Mutating a minibinder against a bacterial STAS domain

The site posed a problem of mixed chemistry: acidic loops and arginine side chains flanked a partly nonpolar surface, and a binder had to cover that surface while accommodating the charges. The target was the sulfate transporter/antisigma-factor antagonist STAS from Gordonia bronchialis.

Target sequence: MTASKPYCLQRFSGEIDMRNTIDFAAVLDRILVEPHDRIVIDMTCVDFAGTSALTVLTQFCAAATESSTRVVVACGRAVARPIEACGLGPIETYDSVDAAIRAISTP

The starting binder, an 87-residue minibinder: MTLKELKELLKKILDEDDKEAEKLIKKYKKEIKEALKEIMEKKEVSEELSKLFKQIQKLITNKLSDEFDDEELIKAFYNAAEKVEKQ

Predicted structure:
Amino acid sequence: MTASKPYCLQRFSGEIDMRNTIDFAAVLDRILVEPHDRIVIDMTCVDFAGTSALTVLTQFCAAATESSTRVVVACGRAVARPIEACGLGPIETYDSVDAAIRAISTP
Amino acid sequence: MTLKELKELLKKILDEDDKEAEKLIKKYKKEIKEALKEIMEKKEVSEELSKLFKQIQKLITNKLSDEFDDEELIKAFYNAAEKVEKQ
């Protein structure tokens, strides 16, 4: 199974907090059920991600790594700063969707 | 600082422009950290207070300078915002 560079793109926007973390997790779980080699998570339009949401994201990235699936996350300050401050990860982040796509397209 | 004093300070910070808000956060940083620790360790966080914490965290991450790098304070507000009272 040698993929040329197809990828799954999933976007999120707004706030991800305890009101909707279960829905966020369910979307990510559905992505993992499908056979993807490369996943781009676009959170550049997310203006708040709570600790539980970022924990879900971290667990998703770890699960993908166990399945040899590469995940990259495009995000702004609202996601990047709490990831850094809370010591979460490893999460491969980029500051734009274009940068994330370029990264996931490069071996 | 007391819970009432913390609420009043956070509301004041949210009413100010970004430069004054940053000054207030820096000025009361130690007191804020201590108050957040006590609240998170021993008391439930009301929905009103959690909403204020979420608004402050959004201010810090979106509006204040990249040089504001107190990761412990950022984390404390983040955890408090997530600790929403059950409905």

All structures and binding outcomes here were computed from modeled interfaces, not measured. The binder faced the target with helices 3 and 4 and the loop between them. Each variant was compared with the template, the best design up to that point. Mutated positions are always the binder's, and the partners they touch are the target's.

1. V84F enlarged a helix 4 valine that had no consistent partner on the target. The complex was predicted to form less readily, and the variant could not be docked reliably. Lost contacts did not explain this, though the ring may have crowded its surroundings.

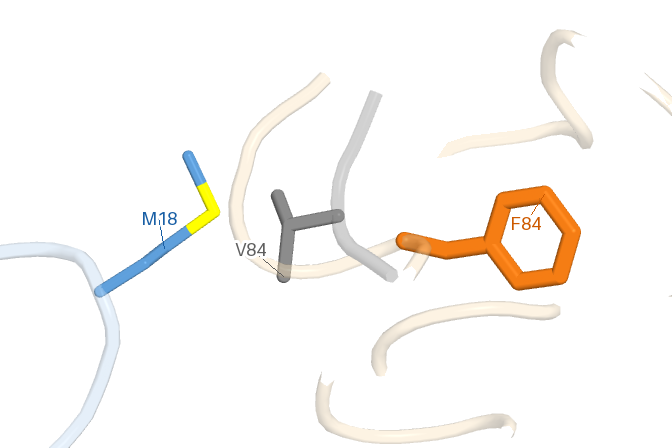
V84F overlaid on the template's pose near target Met18, with the old side chain gray, the new one orange and target residues blue. The close-ups each come from a single predicted structure, whose polar contacts are dashed; the text goes by what most predictions agree on, which may be fewer bonds.

2. K54R/N62D changed two helix 3 residues. Lys54 had formed salt bridges with target Glu15 and Asp17, resting on Phe48 near the like-charged Arg19, while Asn62 grazed Asp47, Arg77 and Ala78. The variant underperformed the template in the prediction and had no dependable placement. Arginine kept a positive charge near Arg19 and aspartate put a negative one near Asp47; either could have been costly.

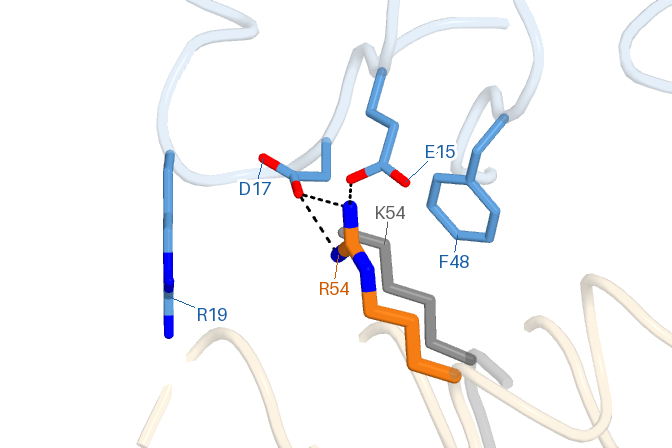
K54R with target Glu15, Asp17, Arg19 and Phe48.

3. K54L/A81G removed the same salt-bridging lysine and trimmed a helix 4 alanine that brushed target Phe48. Predicted binding was far stronger, and this became the template. Leu54 had no consistent partner and Gly81 only grazed Thr51, but binder Asn62 gained a hydrogen bond to Arg77 and Thr61 settled against Ala78. The benefit seemed to come from reseating the interface, with neither mutation isolated.

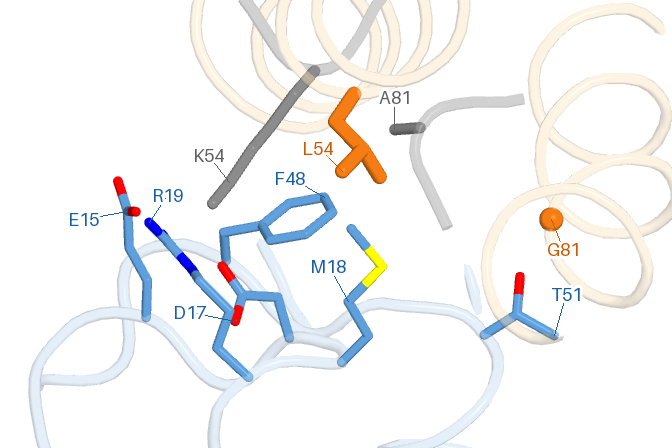
K54L/A81G with target Glu15, Asp17, Met18, Arg19, Phe48 and Thr51.

4. D66E/E85D lengthened one acid and shortened another. Loop residue Asp66 had paired with target Arg77 and Arg81, and Glu85 in helix 4 had hydrogen-bonded to the Thr51 and Ser52 backbone and the Ser52 side chain. The complex was expected to form far less readily, and no convincing arrangement emerged. Both charges were conserved, so reach probably mattered at one or both positions.

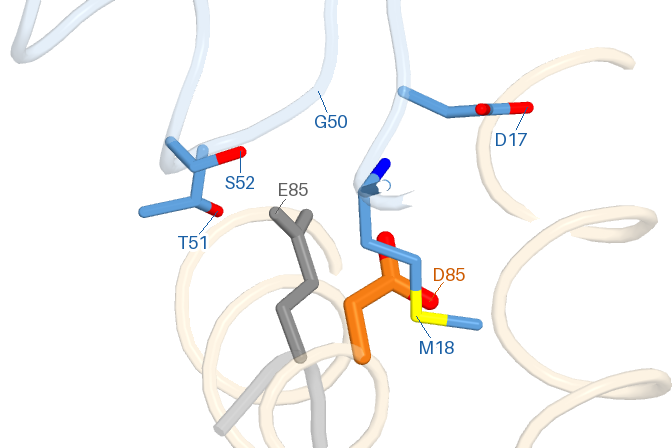
E85D overlaid on the template's pose, with target Met18, Gly50, Thr51 and Ser52.

5. L54M/Q57Y replaced the unpartnered Leu54 and the nearby Gln57, which lay against target Phe48. The variant fell far below the template in modeled binding, with its position on the target unresolved. Tyrosine may have been too bulky beside Phe48, although methionine could have contributed.

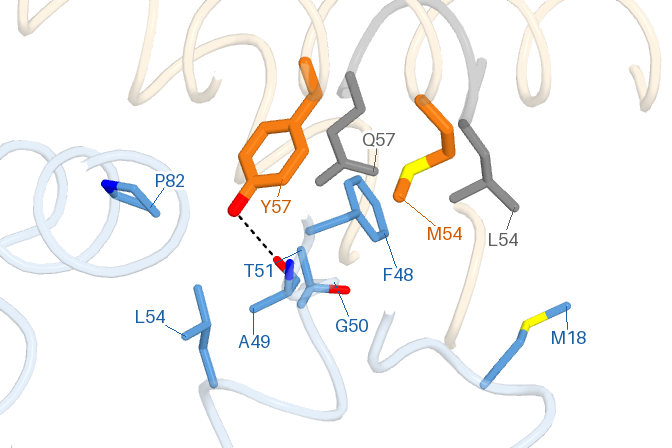
L54M/Q57Y with target Met18, Phe48, Thr51 and Pro82.

6. L54K restored the original lysine in place of the unpartnered leucine, leaving Gly81 in place. Predicted binding was far weaker. The salt bridges to target Glu15 and Asp17 returned, but binder Asn62 lost its hydrogen bond to Arg77 and Asp66 its bridge to Arg81. Leucine itself therefore mattered. The lysine's ion pairs may have failed to repay its desolvation, or held the binder in a poorer orientation.

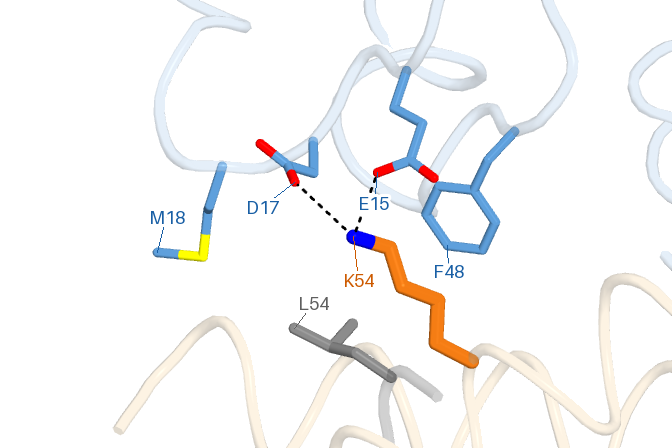
L54K with target Glu15, Asp17, Met18 and Phe48.

7. Q57L/E82K altered Gln57, against target Phe48, and helix 4 Glu82, against Thr51. The complex was predicted to form far less readily, and the docking was uncertain. Glu82 had made no salt bridge, so the contacts offered no clear account of whether the charge reversal or the lost amide was responsible.

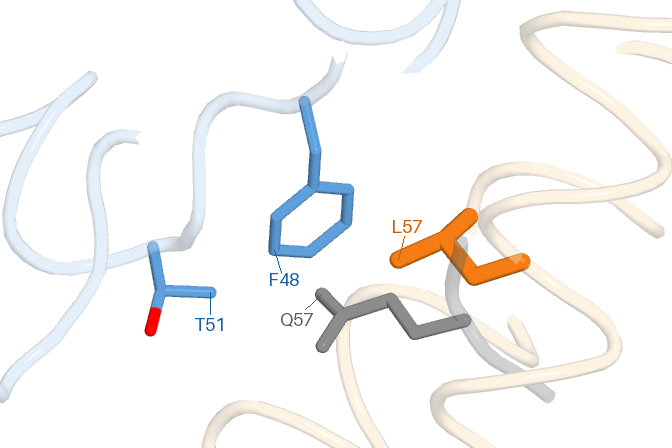
Q57L with target Phe48 and Thr51.

8. D66Y/E82L removed the aspartate that bridged target Arg77 and Arg81 and the glutamate that touched Thr51. In the model, the variant greatly underperformed the template. Tyr66 lay along Arg77 and Leu82 still met Thr51, but the salt bridges were gone, as were binder Asn62's bonds to Arg77. Losing the acid beside the arginines was the likelier cause, though it was not tested alone.

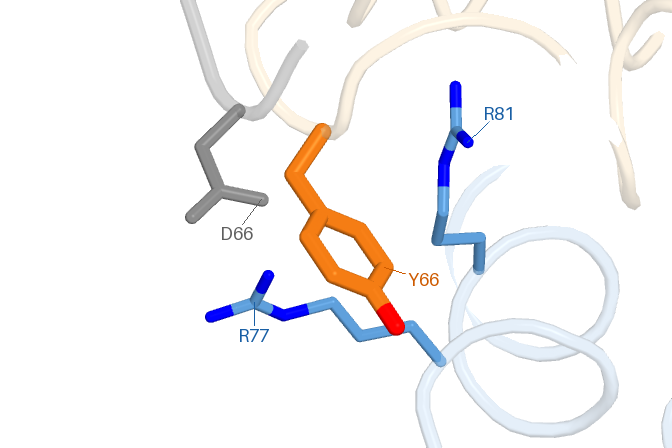
D66Y with target Arg77 and Arg81.

9. K63W/Y78R exchanged Lys63, which only skimmed target Arg77, and Tyr78 in helix 4. The tyrosine had nestled among target Gly50, Thr51, Leu54, Pro82 and Cys86 and hydrogen-bonded to the Ala49 backbone. Computed binding was far weaker, without a credible bound model. Arginine presumably suited this largely nonpolar hollow poorly, whatever the tryptophan did.

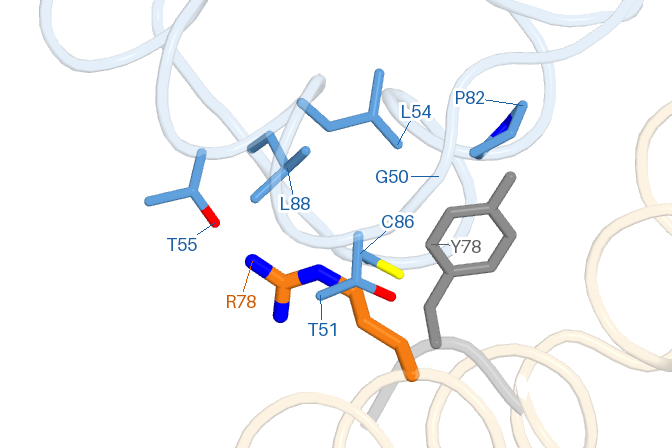
Y78R with target Thr51, Leu54, Pro82, Cys86 and Leu88.

10. Y78N/V84I replaced the same nestled tyrosine and slightly enlarged the unpartnered Val84. The complex was expected to form far less readily and could not be placed with confidence. A short amide probably left the hollow unfilled, although Ile84 may also have hurt.

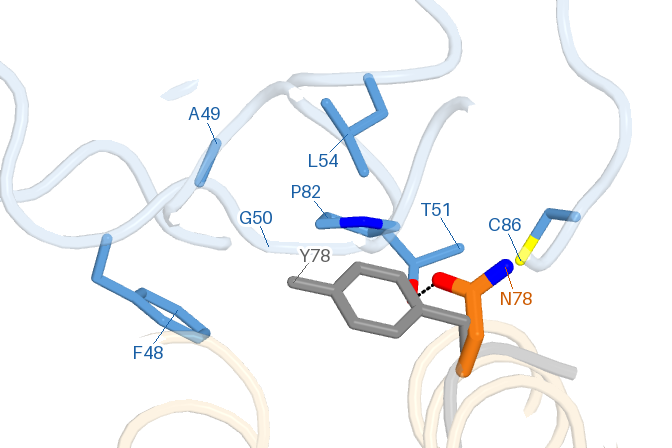
Y78N with target Ala49, Gly50, Thr51, Leu54, Pro82 and Cys86.

11. K58V/N62E changed Lys58, which lay over target Phe48 and paired with Glu15, and Asn62, which hydrogen-bonded to Arg77 and the Asp47 backbone. The variant was predicted to trail the template badly, and no reliable complex resulted. Removing a positive charge and adding a negative one beside these target acids plausibly worked against it.

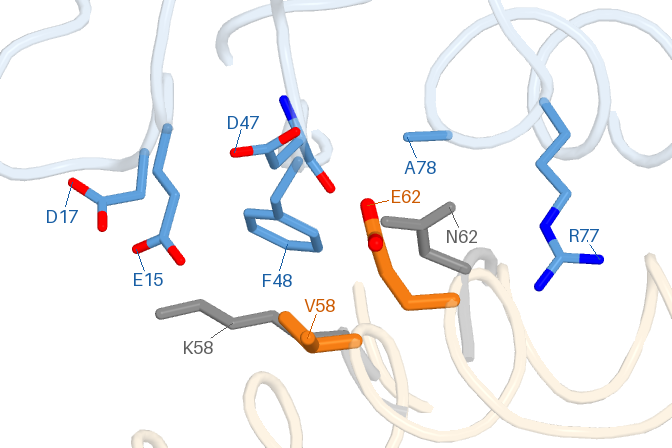
K58V/N62E overlaid on the template's pose, with target Glu15, Asp47, Phe48 and Arg77.

12. K75W/Y78S put a large ring where Lys75 touched target Ala85 and Cys86, and a serine where Tyr78 filled the hollow. Modeled binding was far weaker, with no settled orientation. Emptying the hollow was again the likely cause, and a tryptophan one turn away did not rescue it.

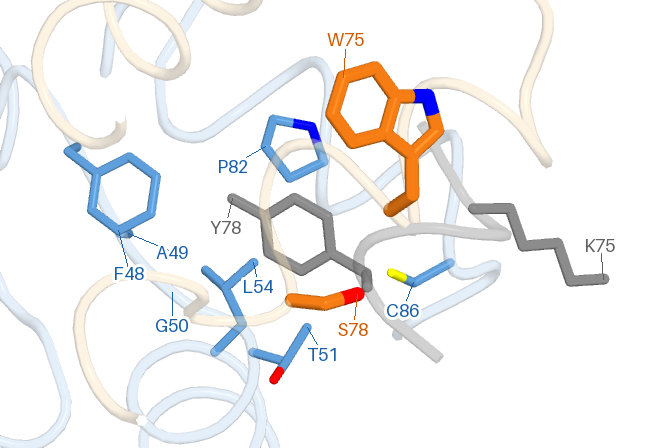
K75W/Y78S with target Thr51, Leu54, Pro82 and Cys86.

13. T61V/D70N swapped the hydroxyl of Thr61, against target Ala78 and Pro82, for a methyl, and neutralized Asp70, which had no regular partner. The complex was predicted to form more readily, making this the new template. Val61 kept those contacts and added a backbone hydrogen bond to Arg81, which Asn70 only brushed. Binder Leu54 now reached Asp17, and Lys58 paired with Asp47. Valine may have suited the nonpolar patch better, but the two mutations were not separated.

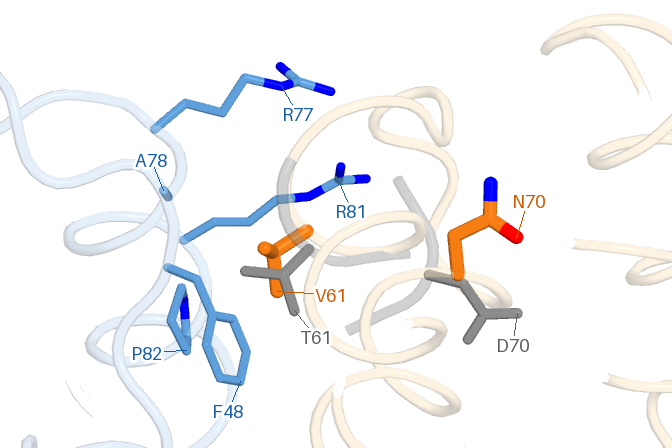
T61V/D70N with target Arg77, Ala78, Arg81 and Pro82.

14. L54F/L64A changed Leu54, by now against target Asp17, Met18 and Phe48, and loop residue Leu64, whose backbone bonded to Arg77 and Arg81. The variant performed about like the template in the prediction and was not carried forward. Phe54 only grazed Phe48, while Ala64 kept the bond to Arg81. Being uncharged may have mattered more than a close fit at 54, and a backbone bond needed no leucine at 64.

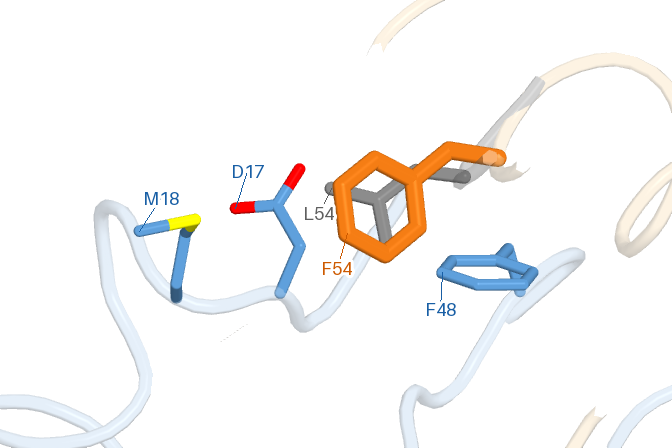
L54F with target Asp17, Met18 and Phe48.

15. Q57Y/K58W put aromatic rings in place of Gln57 and Lys58, both against target Phe48, with the lysine also bridging Glu15 and Asp47. Predicted binding was far weaker, and the binder found no well-defined seat. Crowding around Phe48 and loss of the salt bridges were both plausible causes.

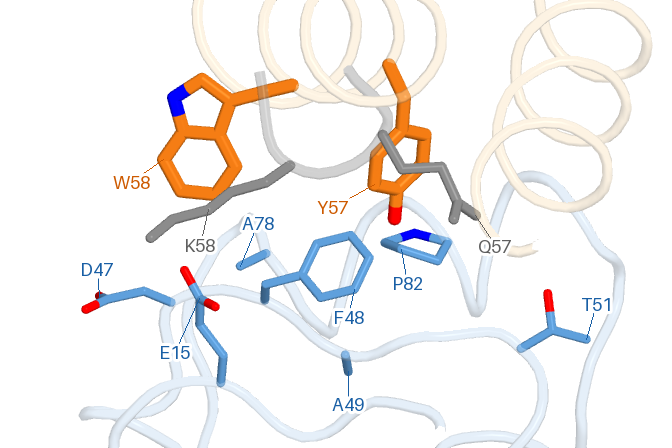
Q57Y/K58W with target Glu15, Asp47, Phe48 and Thr51.

16. Q57M replaced only the glutamine beside target Phe48, with a nonpolar chain of similar length. The complex was expected to form less readily. Met57 still met Phe48, but binder Leu54 lost Asp17 and Met18, and Asn62 lost its backbone bond to Arg77. The amide may have helped position helix 3, although it had shown no hydrogen bond to the target in the template.

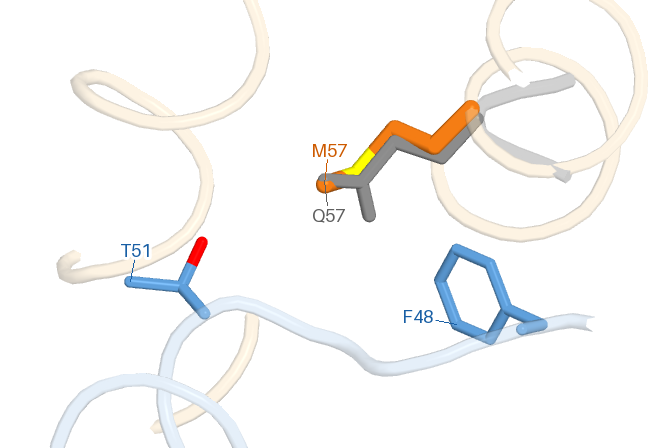
Q57M with target Phe48 and Thr51.

17. V61H placed an imidazole where valine touched target Ala78 and Pro82 and bonded through its backbone to Arg81. The variant outperformed the template in predicted binding and replaced it. His61 kept Pro82 and the backbone bond, while binder Asn62 took up Ala78 and Glu71 and Lys75 met Ala85. Binder Tyr78 exchanged its hydrogen bond to Ala49 for one to Thr55. Since histidine is polar, shape probably counted for more here than hydrophobicity.

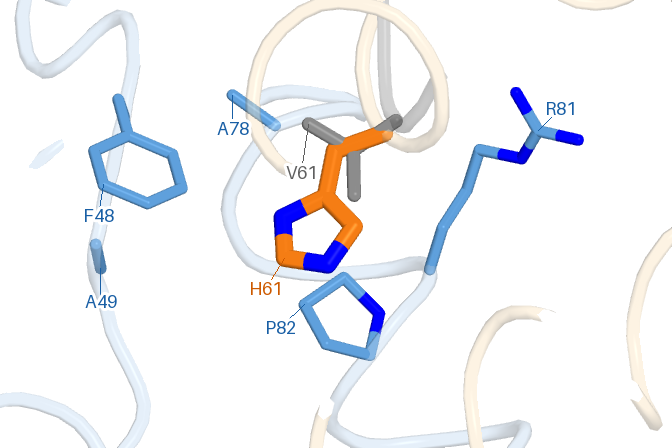
V61H with target Phe48, Ala78, Arg81 and Pro82.

18. I60H/Y78A changed Ile60, whose backbone bonded to target Arg81, and Tyr78, now lodged among target Thr51, Leu54, Cys86 and Leu88. Computed binding was far weaker, and no trustworthy placement was found. Alanine could supply neither the ring's packing nor its bond to Thr55, which probably explained the loss, though His60 was not tested alone.

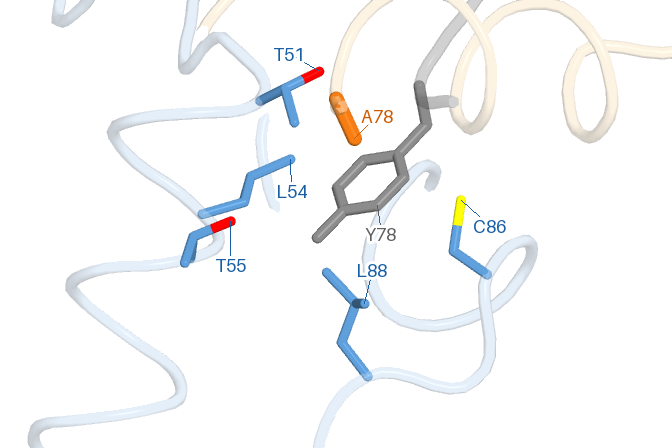
Y78A overlaid on the template's pose, with target Thr51, Leu54, Thr55, Cys86 and Leu88.

19. E85L replaced the glutamate that hydrogen-bonded to the backbone of target Met18, Thr51 and Ser52 and to the Ser52 side chain. The complex was predicted to form far less readily and had no dependable geometry. The carboxylate had probably capped the exposed amides at the start of a target helix, which leucine cannot do and a shorter aspartate might not reach.

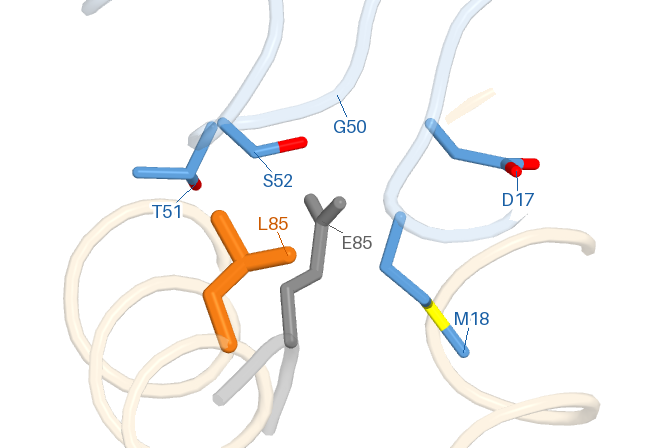
E85L overlaid on the template's pose, with target Asp17, Met18, Gly50, Thr51 and Ser52.

The best design was variant 17, which carried K54L/T61H/D70N/A81G relative to the start and was predicted to bind far better, with a confidently modeled interface.

Final sequence: MTLKELKELLKKILDEDDKEAEKLIKKYKKEIKEALKEIMEKKEVSEELSKLFLQIQKLIHNKLSDEFDNEELIKAFYNAGEKVEKQ

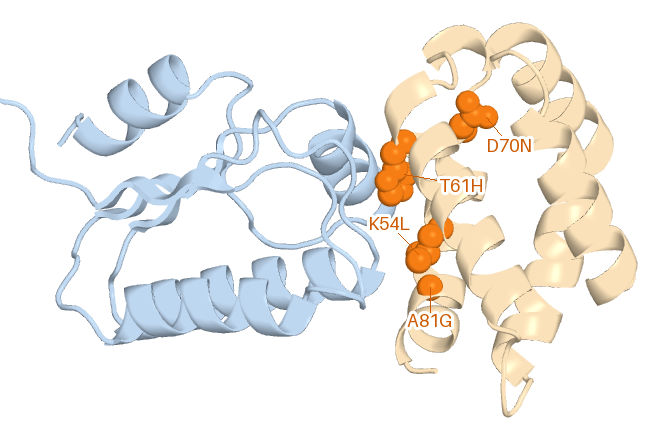
The whole final complex, with the target pale blue, the binder pale orange and side chains that differ from the start as orange spheres.

The predictions favored two anchors on binder helix 4: a full-length glutamate at 85 for the backbone around target Thr51 and Ser52, and tyrosine at 78 for the hollow lined by target Leu54, Cys86 and Leu88. On helix 3 they favored leucine at 54, glutamine at 57 beside target Phe48, lysine at 58 for Glu15 and Asp47, histidine at 61 against Pro82, and asparagine at 62. Target Arg77 and Arg81 were best met by backbone hydrogen bonds from the end of helix 3 and the loop, with Asp66 pairing with Arg81.

The models disfavored lysine at 54 despite its salt bridges, methionine at 57, phenylalanine at 84 and leucine at 85. They also argued against small or charged residues at 78, acids at 62, tyrosine at 57 and replacing Lys58 or Asp66, although that evidence came only from paired mutations.